Interviewer: The target is a bacterial isopentenyl-diphosphate Delta-isomerase: MSEWIVLADPSGRITGGEERWKVHREGLLHLGFSVAVFYQRKVLLQWRRHRVFDGVMDLTASGHPLWLGEGPQDEREAARQCLRREWDLDLDREALVPLGTFCYRAADGRGFVEHEWCTIYGAWIRHLPTPREEFAYGFELVEPELLHTWSRETPLAPWVQHALGRLNFVEIGRCL

The starting minibinder is: MSEEEELLYHAEILVEILASAARRVERHGRSGEPGALSDETFDRIYREAAEILRRLGTREARRLLREARRVRRRWRRR

Designer: All structures and binding changes here are computed predictions, not observations.

Interviewer: The first mutant is E33Q with I45Q. Binder Glu33 forms a salt bridge with target Lys42, and Ile45 rests on target Tyr137. Should predicted binding rise or fall?

Designer: Likely neither, so the starting design remains the current lead. The binder shifts, and Gln33 loses the bridge while Gln45 hydrogen-bonds to the target's Tyr137 backbone, perhaps compensating.

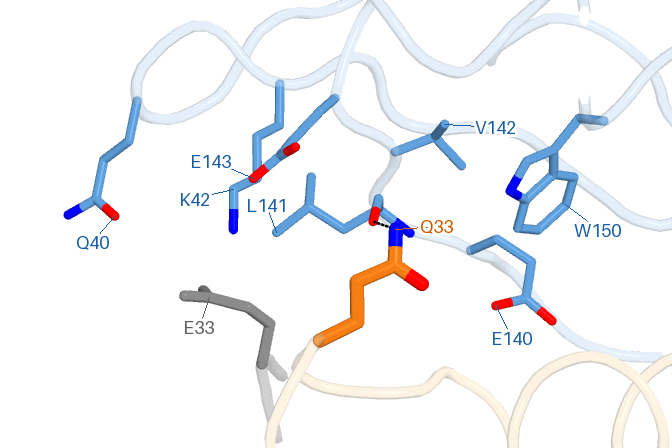
E33Q near target Lys42 and Glu140, with the old side chain gray, the new one orange and target residues blue. The close-ups each come from a single predicted structure, whose polar contacts are dashed; the text counts only contacts that most of the models share.

Interviewer: In the binder, His10 grazes target Asp54 and Tyr137, while Arg24 pairs with target Glu140 and lies against Trp150. Might H10F with R24A be expected to bind more poorly?

Designer: Yes, poorer binding is expected. No reliable pose emerges, though losing arginine's charge is a plausible cause.

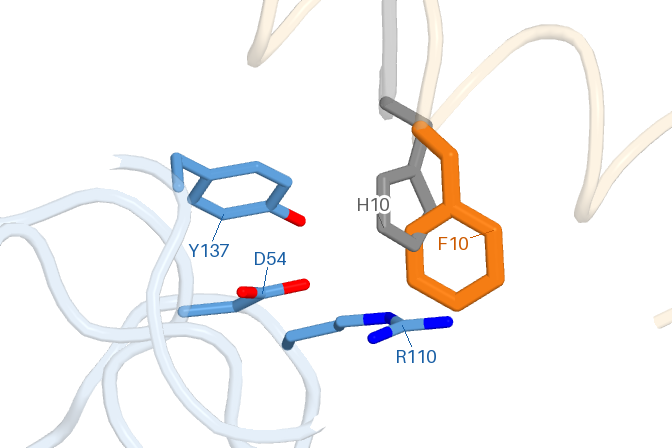
H10F near target Asp54, Arg110 and Tyr137.

Interviewer: Binder Ile17 contacts target Trp47, Gly55 and Tyr137; binder Leu37 brushes target Phe139 and Glu140. Does I17R with L37A raise, lower or preserve modelled binding?

Designer: It lowers predicted binding, leaving the placement uncertain. A charge may sit badly among those aromatic rings.

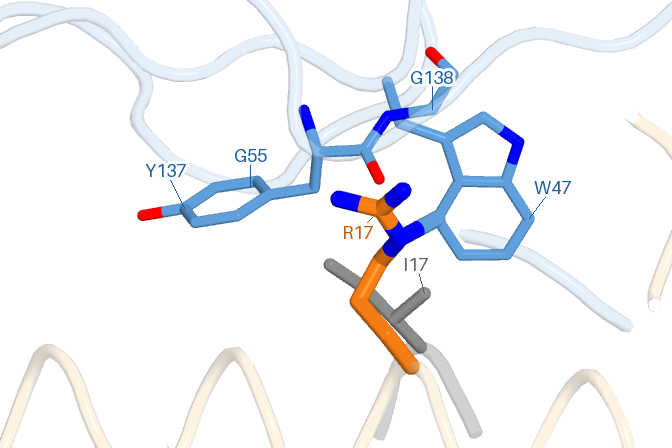
I17R near target Trp47, Gly55 and Tyr137.

Interviewer: Binder Leu14 leans on target Tyr137, and Ala36, in the binder's loop, skims target Phe139 and Glu140. L14M with A36T: better, worse or tie?

Designer: Better, as modelled, and it becomes the current lead. Met14 keeps the tyrosine contact, which binder Ile13 now shares, and Thr36 just reaches target Glu140. Flexible methionine may let the helix settle around the ring, but either change could be responsible.

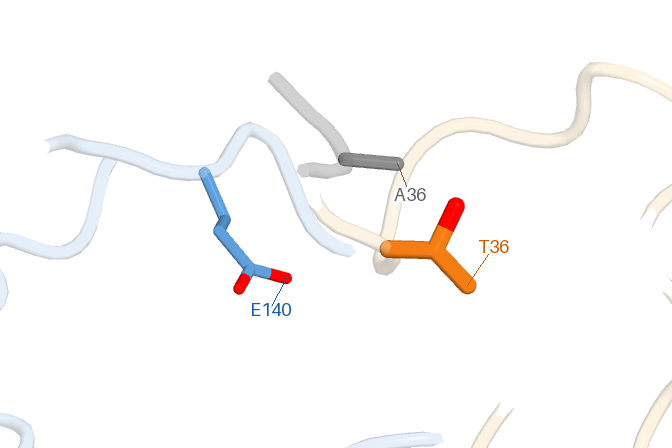
A36T near target Glu140, with the old binder laid onto the new pose.

Interviewer: Binder Arg24 now also hydrogen-bonds to target Thr154, and binder His28 touches target Leu146. Where does R24D with H28F rank?

Designer: Below the current lead in predicted binding. Asp24 meets target Arg152 and Glu153, and Phe28 meets target Ser151 and Arg152. The bridge to target Glu140 is gone, and aspartate probably suits this acidic patch poorly.

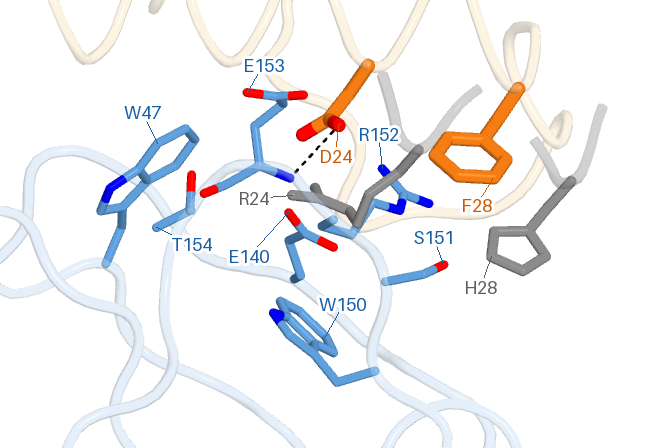
R24D and H28F near target Glu140, Arg152 and Glu153.

Interviewer: Binder Ile17 sits against target Trp47 and Tyr137, and Glu48, on the binder's second helix, pairs with target Arg49. Would I17V with E48N be expected to raise or lower binding?

Designer: Lower it sharply, most likely. There is no dependable pose, but trimming a hydrophobic contact and removing a charge could both hurt.

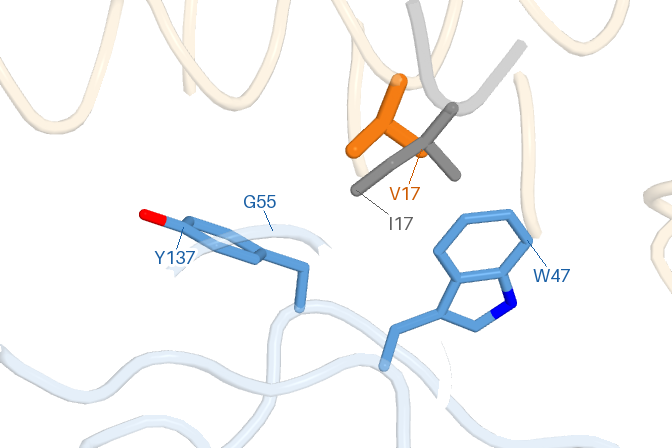
I17V near target Trp47, Gly55 and Tyr137.

Interviewer: Binder Tyr9 lies against and hydrogen-bonds to target Arg110, while Arg24 holds target Glu140, Trp150 and Thr154. Might Y9N with R24Q weaken predicted binding?

Designer: Yes, weaker binding is expected. In a shifted pose, Asn9 keeps the hydrogen bond, but Gln24 only rests on target Glu153. The lost salt bridge may matter, as may the lost tyrosine ring.

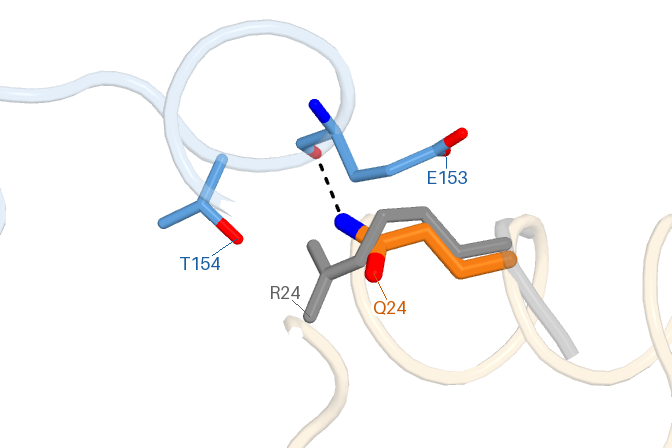
R24Q near target Glu153 and Thr154, with the old binder laid onto the new pose.

Interviewer: R23H with R24T replaces that same arginine and its neighbour, which grazes target Glu153. Is computed binding raised, lowered or preserved?

Designer: Greatly lowered, in the prediction. The binder cannot be placed reliably; threonine presumably lacks the reach and charge to stand in for Arg24.

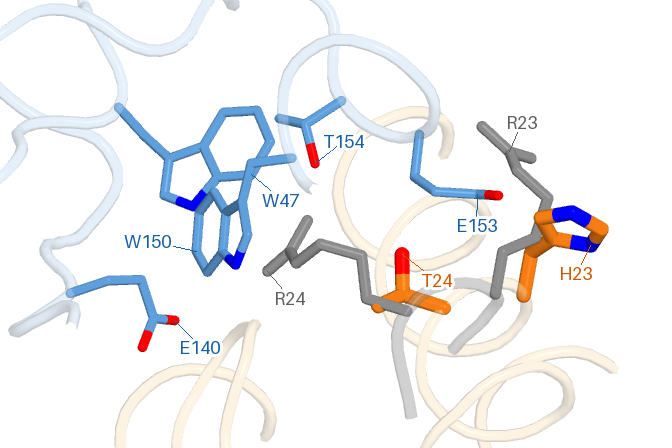
R23H and R24T near target Glu140, Trp150 and Glu153.

Interviewer: And R23G with R24S, replacing the same two arginines: better, worse or tie?

Designer: Worse, as computed. Gly23 has no lasting contact, Ser24 hardly reaches target Glu153, and the shifted binder loses its Arg44 bridge to target Glu133. Glycine may also loosen the helix.

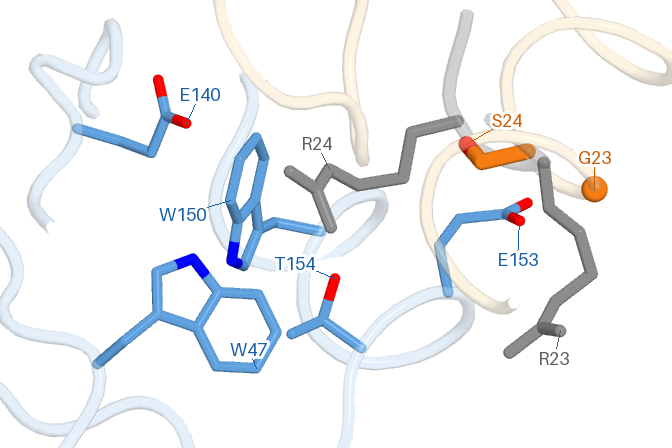
R23G and R24S near target Glu140, Trp150 and Glu153.

Interviewer: Binder His10 now hydrogen-bonds to target Arg49 and Tyr137, and binder Ser20 touches target Trp47. How does H10Q with S20I rank?

Designer: Far above the current lead in predicted binding, so both changes stay. Gln10 only brushes histidine's former partners, while Ile20 nestles against target Pro155. A larger nonpolar side chain plausibly suits that proline ring, though its effect isn't isolated.

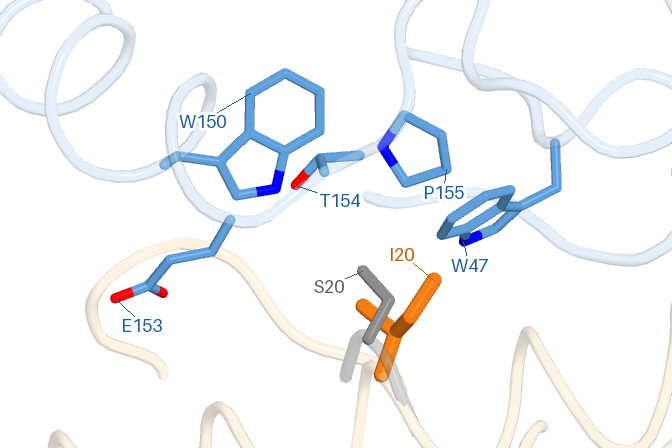
S20I near target Trp47, Trp150 and Pro155.

Interviewer: Binder Glu33 now touches target Leu146, and binder Arg44 bonds to target Glu133 and the Tyr137 backbone. Would E33K with R44F be predicted to raise or lower binding?

Designer: Lower it, most likely. Lys33 finds no stable partner. Phe44 still lies against target Glu133 but makes neither the salt bridge nor the hydrogen bond, which probably contributes.

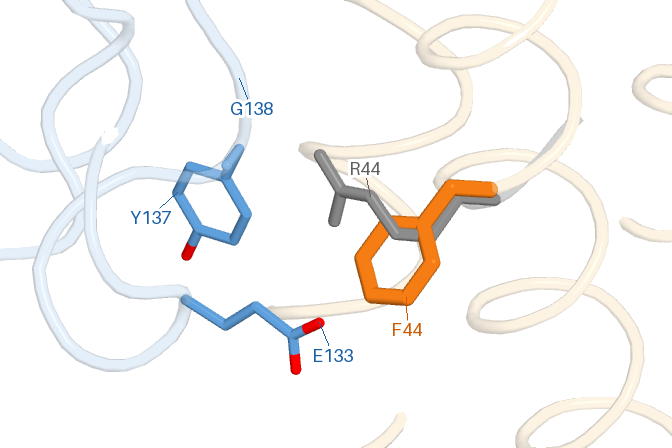
R44F near target Glu133, Tyr137 and Gly138.

Interviewer: Gly35, in the binder's loop, skims target Trp150 and the strand from Glu140 to Val142; binder Glu48 pairs with target Arg49. Might G35R with E48G be predicted to bind more poorly?

Designer: Yes, far poorer binding is expected. Arg35 merely grazes target Trp150, Gly48 loses the bridge, and binder Ile13 leaves target Asp54. Beyond the lost contacts, removing a loop glycine and adding a helical one may destabilize the binder.

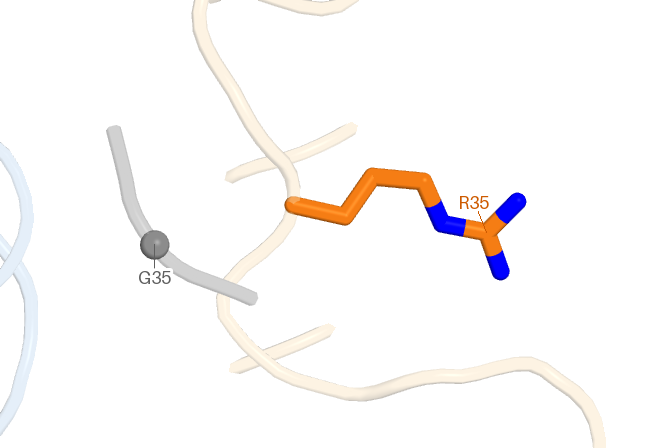
G35R, with the old binder laid onto the new pose and no target residue close enough to draw.

Interviewer: Binder Ile17 contacts target Trp47 and Tyr137, and binder Arg27 pairs with target Glu153. Does I17P with R27K raise, lower or preserve modelled binding?

Designer: It lowers predicted binding steeply, with no trustworthy pose. Lysine keeps the charge, so the likelier culprit is proline disrupting the first helix.

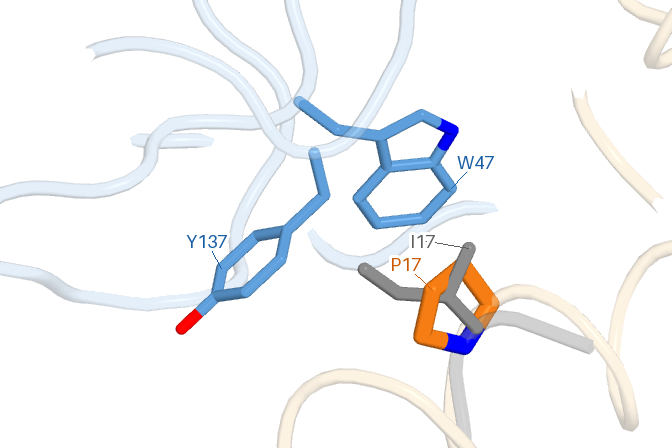
I17P near target Trp47 and Tyr137, with the mutant laid onto the earlier design's pose.

Interviewer: Neither Ala21 nor Arg54 of the binder touches the target consistently. A21V with R54E: better, worse or tie?

Designer: Better, by prediction, making it the current lead. Val21 lightly meets target Trp47 and Glu140, Glu54 has no steady partner, and binder Arg24 gains contact with target Glu153. Valine may fill a small gap, but these contacts don't clearly explain the gain.

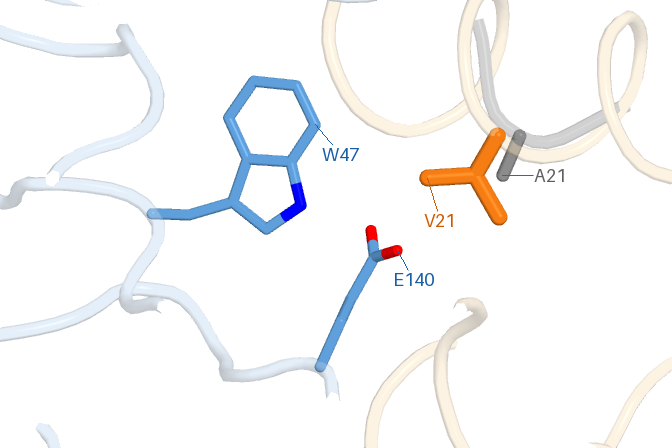
A21V near target Trp47 and Glu140.

Interviewer: Binder His28 now hydrogen-bonds to target Glu153, and binder Leu37 brushes target Trp47 and Gly138 through Glu140. Where does H28Y with L37M rank?

Designer: Level in predicted binding, so the current lead stands. Tyr28 touches target Glu153 without the hydrogen bond, while Met37 settles against target Glu140. Gains and losses may cancel.

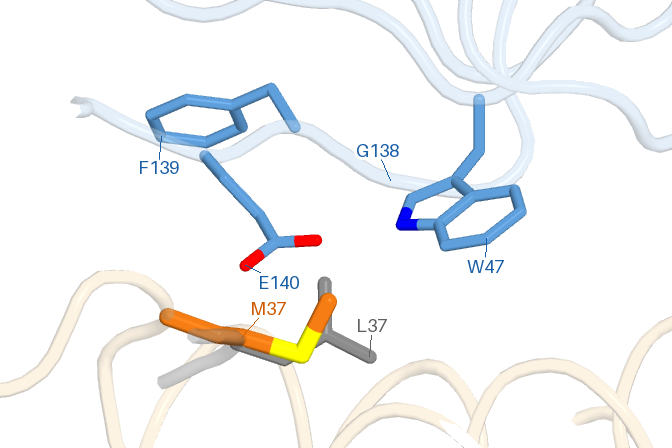
L37M near target Trp47, Phe139 and Glu140.

Interviewer: Binder Met1 rests on target Arg110, and binder Thr41 grazes target Tyr137 and Gly138. Would M1Q with T41W be expected to raise or lower binding?

Designer: Likely neither, so they aren't kept. Trp41 lies on target Gly138 and hydrogen-bonds to the Tyr137 backbone, but Gln1 disengages and binder Arg24 slips off target Glu153, perhaps an even trade.

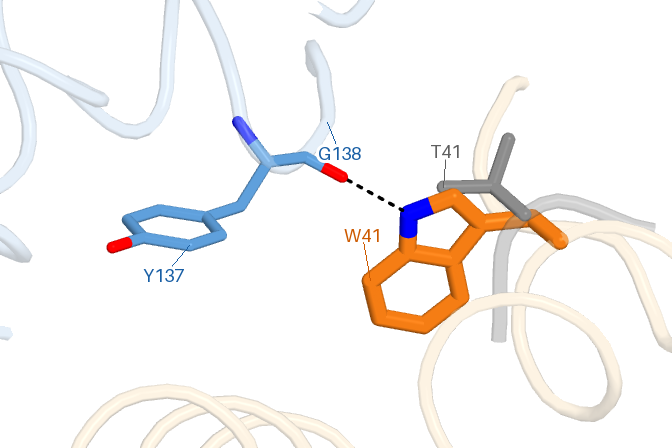
T41W near target Tyr137 and Gly138.

Interviewer: Binder Arg24 engages target Glu140, Trp150, Glu153 and Thr154; binder Arg44 holds target Glu133 and the Tyr137 backbone. Might R24I with R44K be predicted to bind more poorly?

Designer: Yes, that is the expectation. Ile24 still meets target Trp150 and Glu153 but loses the polar bonds, and Lys44 keeps only the salt bridge. Arginine's combination of reach, charge and hydrogen bonding seems hard to replace.

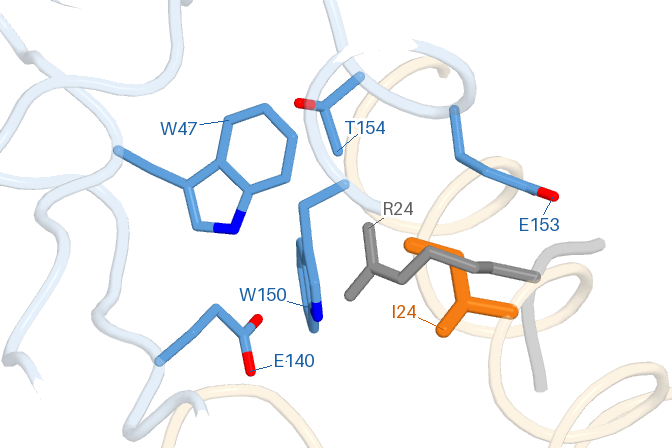
R24I near target Glu140, Trp150 and Glu153.

Interviewer: Which design comes out best overall?

Designer: The one carrying L14M, A36T, H10Q, S20I, A21V and R54E, predicted to bind far better than the start: MSEEEELLYQAEIMVEILAIVARRVERHGRSGEPGTLSDETFDRIYREAAEILERLGTREARRLLREARRVRRRWRRR

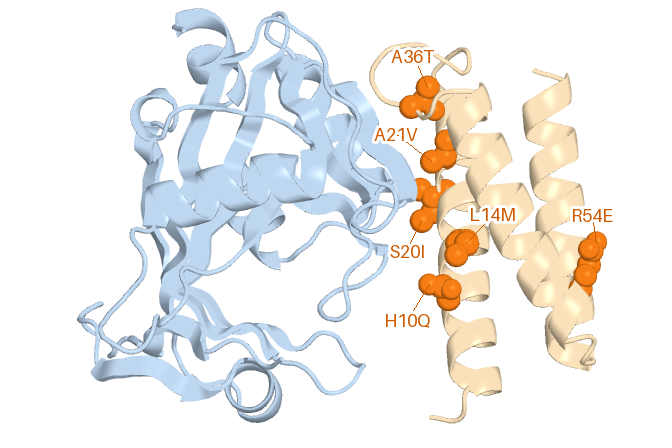
The final complex, with the target pale blue, the binder pale orange and side chains that differ from the start as orange spheres.

Interviewer: What does this target want from a binder?

Designer: The predictions favor a nonpolar face on the binder's first helix: Ile13, Met14 and Ile17 around target Tyr137, Ile17 and Ile20 against target Trp47, and Ile20 reaching target Pro155. Nearby, binder Tyr9 lies on target Arg110.

Around that face, they favor complementary charges: binder Arg24, Arg27, Arg44 and Glu48 pair with target Glu140, Glu153, Glu133 and Arg49, respectively. Arg24 has the most support, since every mutant replacing it fares worse.

They argue against charge, proline or a smaller side chain at binder position 17, against removing the charge at 44 or 48, and against glycine in the helices. Extra contacts at 37 or 41 bring no net gain in these mutants. Because the changes all come in pairs, each single-position preference remains an inference.